# Minibinder variants against a Thermofilum tRNA methyltransferase

The target was tRNA (pseudouridine(54)-N(1))-methyltransferase from Thermofilum.

Target sequence: MVDGLKRRFVVLIPFDVFRSDVSLVKRIVVSALFTSHDIRRDVVLVFLLHDIDVKVTVLGEKAKHVHVDEASYMGIHRRILSAVEEVKASGQKKFPHWGFTVEKAKGDARDLQGYLVSTRGRDILEVLRSGIEDITLVFSEKGDLQGLESVRISRGKKPVDVLIALANIWIDNYA

Starting binder: MKKPFKYERNAGDLKQVYKYYSKSGSKKAKEFRKLFKKALKNEKSFEKLLEMLEDDEFDEEEE

All structures and binding changes below were computed predictions, not measurements.

## R to L at position 9, L to R at position 50, L to Q at position 53

Binder R9, in helix 1, formed a salt bridge with target D172. In helix 3, L50 touched target N173 and Y174, and L53 touched L166 and W170. These mutations probably left predicted binding far weaker, so the starting design remained the parent. The variant could not be placed reliably, and no single mutation could be blamed.

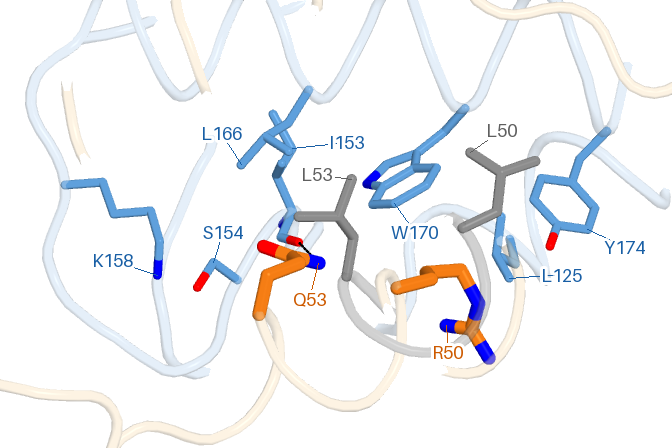
L to Q at position 53 and L to R at position 50 near target L166, W170 and Y174, with old side chains gray, new ones orange and target residues blue. The close-ups each come from a single predicted structure, whose polar contacts are dashed; a bond that most other predictions lack is treated as absent in the text.

## R to K at position 9, G to V at position 12, F to L at position 58

R9 paired with target D172, G12 grazed target S36, and F58 had no lasting contact. With these mutations, the modelled binder plausibly bound better, and it became the parent. K9 touched target T35 and D172, V12 met F34 and T35, and L58 stayed free. Valine may have added useful nonpolar surface, though its effect was not isolated.

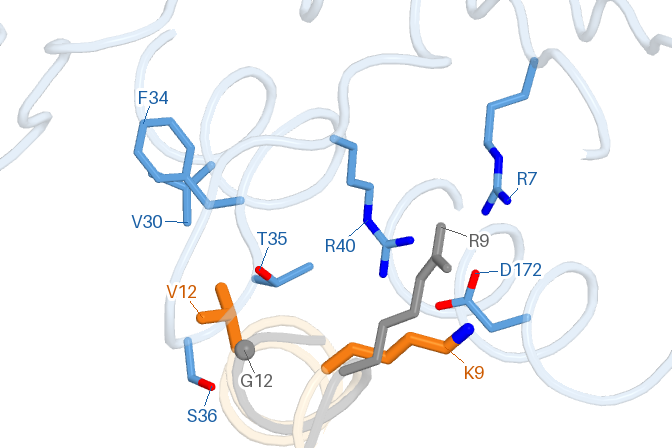
R to K at position 9 and G to V at position 12 near target F34, T35 and D172.

## L to E at position 53

L53 rested against target L166 and W170. This variant showed a large loss in predicted affinity and was dropped. No dependable pose emerged. A carboxylate was probably a poor match for this greasy patch.

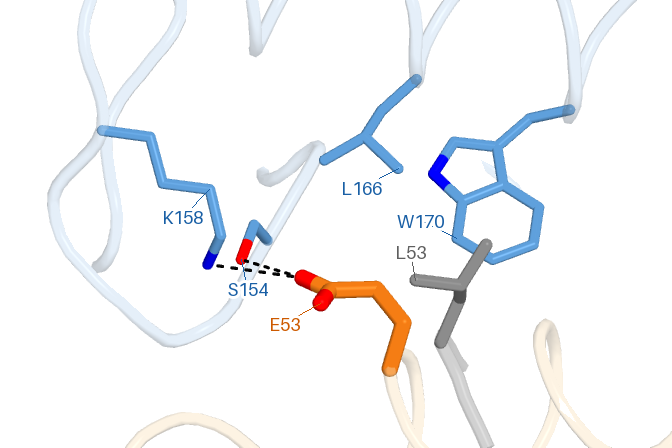
L to E at position 53 near target L166 and W170.

## A to K at position 11, Y to E at position 20, F to Y at position 46

A11 brushed target S36, Y20 lay against target K158, P159 and V162 and hydrogen-bonded to the K157 backbone, and F46 touched target N173. The predicted binding outlook was strongly negative, and the parent stayed. The pose was uncertain. Losing the Y20 ring was one possible cause among the three.

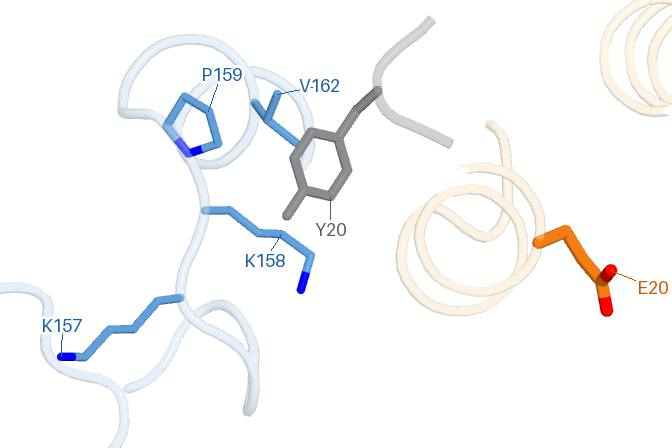
Y to E at position 20, overlaid on the earlier pose, near target K158, P159 and V162.

## M to K at position 1, D to Q at position 13, D to G at position 59

M1 was free. D13, in helix 1, formed a salt bridge with target R40 and touched A165 and I169. Loop residue D59 engaged target S154, G156 and K158. With these mutations, predicted binding improved, and all were kept. Q13 hydrogen-bonded to target R40 and the S31 and F34 backbones, and touched A165, N168 and I169. K1 stayed free and G59 made only slight contact. Glutamine's longer reach and hydrogen-donating amide probably suited the site.

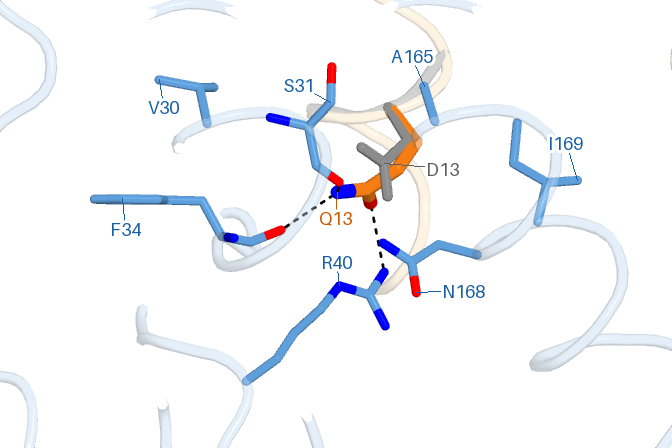
D to Q at position 13 among target S31, F34, R40 and I169.

## S to K at position 22, D to V at position 56, E to I at position 60

S22 was free, D56 formed a salt bridge with target K158, and E60 shared a backbone hydrogen bond with target K157. These mutations probably left the modelled complex tighter, giving a new parent. V56 hydrogen-bonded through its backbone to target R155, I60 grazed R155, and K22 stayed free. Binder E57 now engaged target S154, R155 and K158, suggesting that the end of helix 3 had settled more favorably.

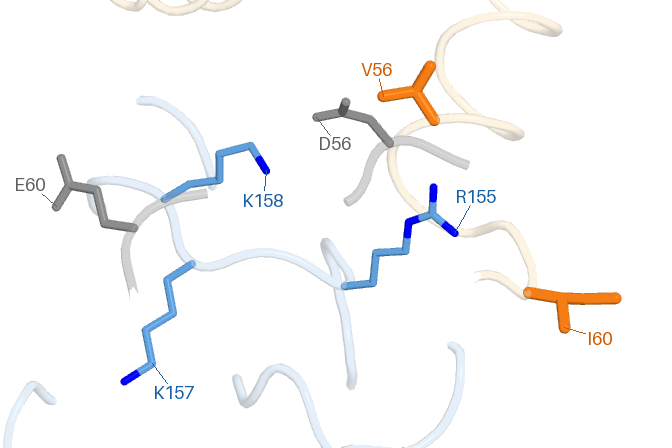
D to V at position 56 and E to I at position 60 near target R155 and K158.

## L to K at position 50, V to A at position 56, E to D at position 57

L50 touched target N173, V56 bonded to target R155, and E57 lay against target L166 and W170 alongside its polar contacts. The resulting binder plausibly bound worse in the prediction and was discarded. D57 kept the polar contacts but lost target W170, A56 disengaged, and K50 only skimmed Y174. Reduced nonpolar contact may have been the cost.

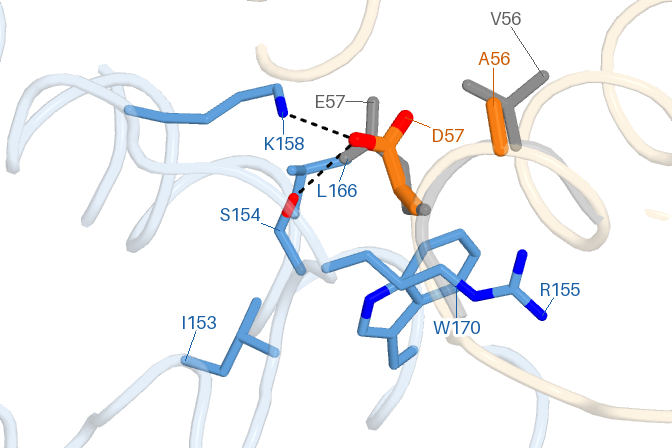
E to D at position 57 and V to A at position 56 near target S154, R155 and W170.

## L to R at position 53, L to I at position 58, E to S at position 61

L53 touched target W170, L58 by now met target L125, I153 and W170, and E61 contacted target R155. This variant showed essentially no change in computed affinity and was not kept. R53 lay against target L125 and W170 and formed a salt bridge with D123, while I58, S61 and unchanged binder E54 lost contacts. Unlike glutamate, arginine could pair with D123, perhaps offsetting those losses.

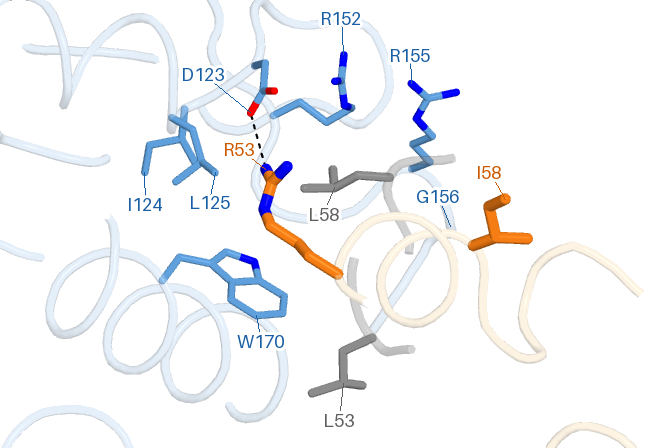
L to I at position 58 and L to R at position 53, with the old binder overlaid on the new pose, near target D123, L125 and W170.

## Y to E at position 18

Y18, in helix 1, had no persistent target contact. The predicted binding outlook was positive, and the variant became the parent. E18 was also free, although binder E8 gained a backbone hydrogen bond with target S36 and binder L53 reached target I169. The effect was presumably indirect, and the contacts did not establish its cause.

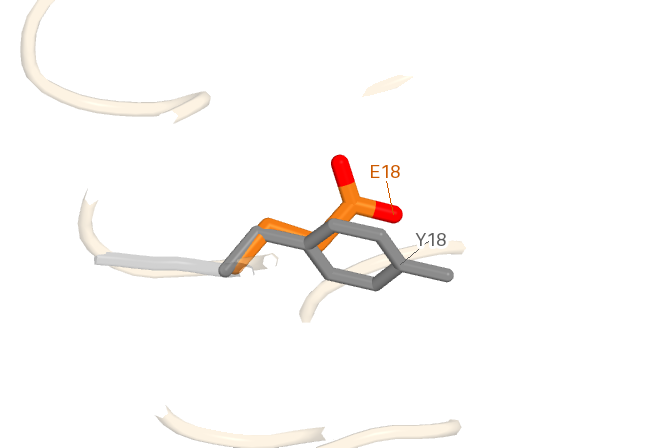
Y to E at position 18, with no target residue close enough to draw.

## Q to S at position 13

Q13 linked target S31, F34 and R40 by hydrogen bonds. With serine, predicted binding weakened sharply, so glutamine stayed. S13 only grazed target R40 and I169, the pose shifted, and binder E8 and N10 lost contacts. Serine was probably too short to anchor helix 1.

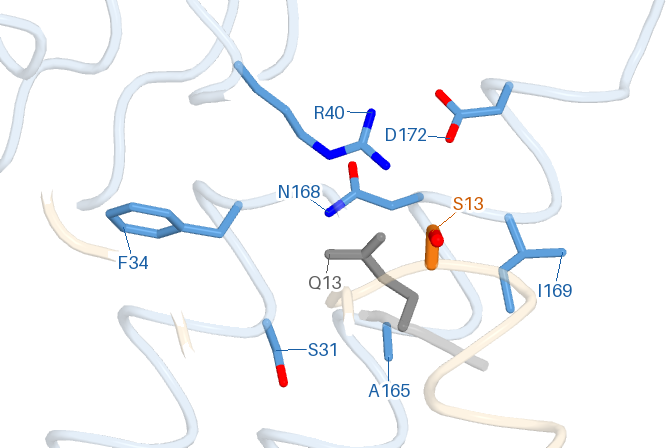
Q to S at position 13 near target S31, F34 and R40.

## Q to I at position 16

Q16, in helix 1, hydrogen-bonded to target S31. Isoleucine probably left predicted binding about as tight, and the parent stayed. I16 nestled against target S31, V162 and A165, apparently trading a hydrogen bond for comparable nonpolar contact.

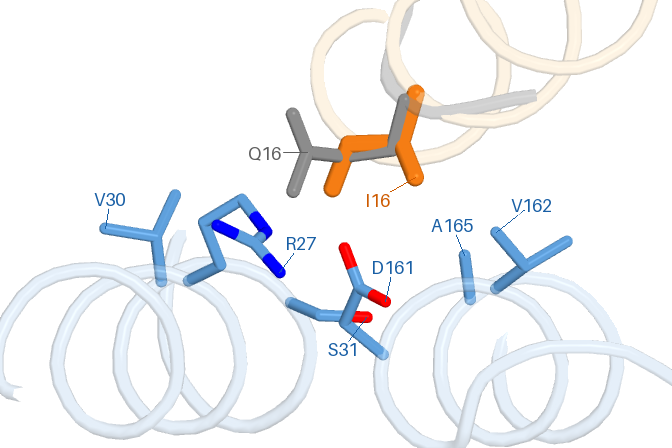
Q to I at position 16 near target S31, V162 and A165.

## K to N at position 6

K6, in helix 1, brushed target D172 and N173. With asparagine in place, the modelled binder plausibly bound about the same, and it was not kept. N6 hydrogen-bonded to target N173 and the D172 backbone, but such peripheral bonds may merely have replaced bonds to water.

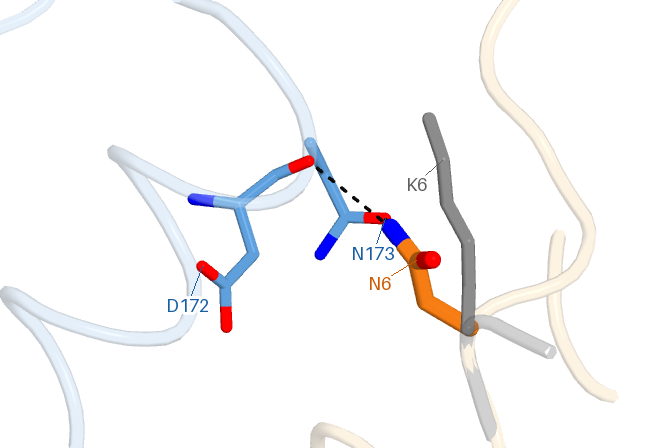
K to N at position 6 near target D172 and N173.

## N to D at position 10, V to F at position 56, I to L at position 60

N10 touched target I169 and hydrogen-bonded to D172 and N173, V56 bonded to target R155, and I60 grazed it. This variant lost predicted affinity and was dropped. D10 gained a salt bridge with target R40 but sat beside the like-charged D172. F56 disengaged, while L60 still grazed R155. Repulsion or the lost backbone bond could have contributed.

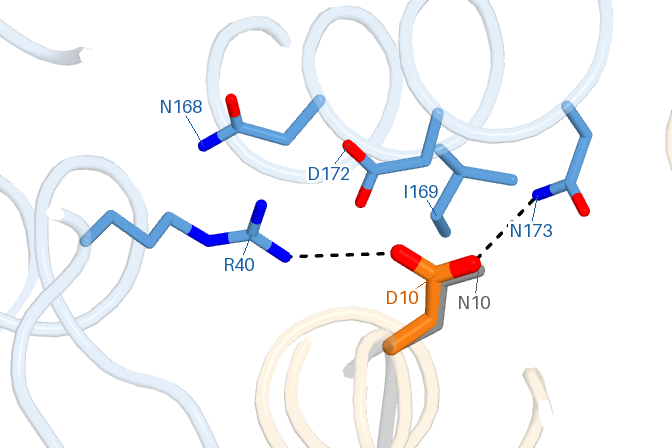
N to D at position 10 near target R40, D172 and N173.

## G to L at position 59, E to D at position 61, E to Q at position 62

All three old tail residues hydrogen-bonded through their backbones to target R155. The predicted binding outlook was negative, and the parent stayed. Those bonds disappeared, leaving L59 and D61 in glancing contact and Q62 free. Glycine's flexibility may have helped the tail wrap around R155.

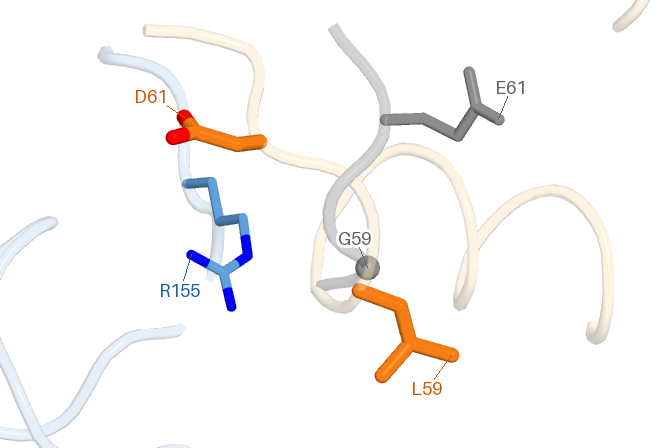
G to L at position 59 and E to D at position 61 near target R155.

## L to I at position 50, L to F at position 53, E to K at position 61

L50 touched target N173, L53 met target L166, I169 and W170, and E61 bonded to target R155. With these mutations, predicted binding weakened greatly, and none was kept. I50 added target Y174, F53 lost L166, and K61 disengaged. A rigid ring or a positive charge near R155 might have hurt, but these modest contact changes did not explain so large a drop.

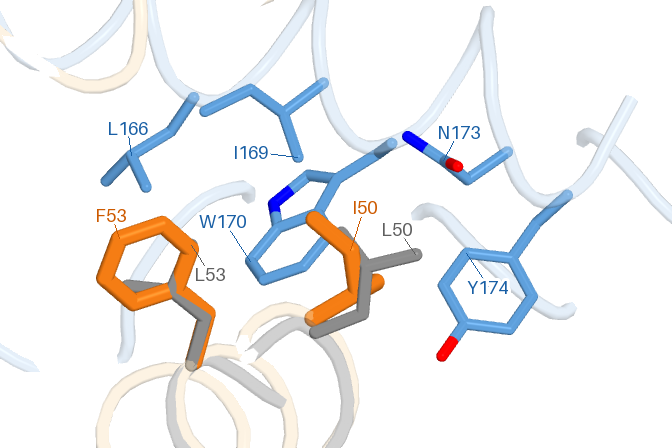
L to I at position 50 and L to F at position 53 near target L166, W170 and Y174.

## Q to I at position 16, K to E at position 38, E to L at position 54

Q16 hydrogen-bonded to target S31, K38 in helix 2 was free, and E54 touched target L125 and W170 and hydrogen-bonded to Y174. These mutations probably left predicted binding about level, and the parent stayed. I16 again met target S31, V162 and A165, E38 stayed free, and L54 touched L125, W170 and Y174. Nonpolar contact again seemed to substitute for hydrogen bonds.

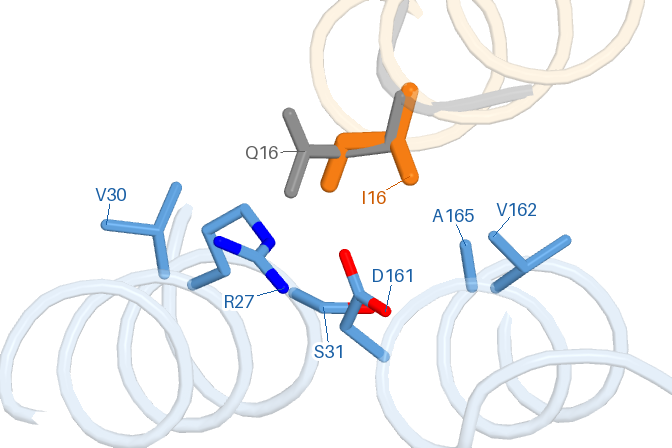
Q to I at position 16 beside target S31, V162 and A165.

## Final design and target preferences

The best design was the variant that introduced E18. It had a confidently modelled interface and was predicted to bind far better than the start.

Final binder: KKKPFKYEKNAVQLKQVEKYYKKSGSKKAKEFRKLFKKALKNEKSFEKLLEMLEDVELGIEEE

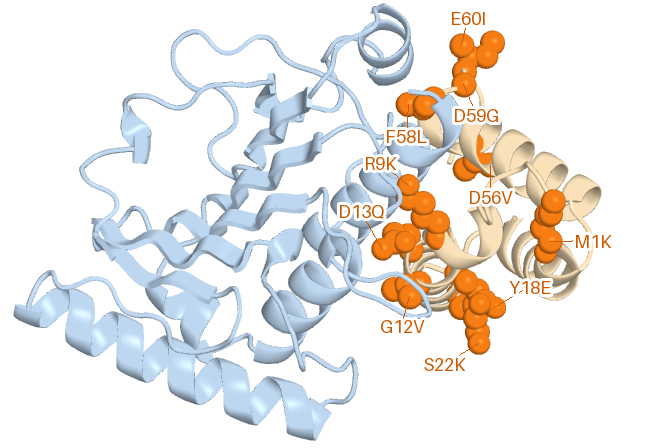
The final complex, with the target pale blue, the binder pale orange and side chains that differ from the start as orange spheres.

In helix 1, the predictions favored glutamine at position 13, long enough to bond to target S31, F34 and R40. Around it, the best design placed K9 and N10 at target D172, nonpolar V12 at F34 and T35, L14 and V17 at I169 and L166, and the Y20 ring at P159 and V162. Position 16 accepted glutamine or isoleucine, and noncontacting position 18 favored glutamate over tyrosine.

In helix 3, the predictions favored covering the nonpolar patch around target W170 with L53, L58 and the stem of E57, whose carboxylate reached target S154 and K158. A tail containing G59 offered backbone bonds to target R155. Arginine at 53 and leucine at 54 were tolerated in combination with other mutations.

The clearest things to avoid were serine at position 13 and glutamate at 53. Acids at 10 or 20, a shorter side chain at 57, and replacements for L50 or G59 also accompanied predicted losses, but were never tested alone.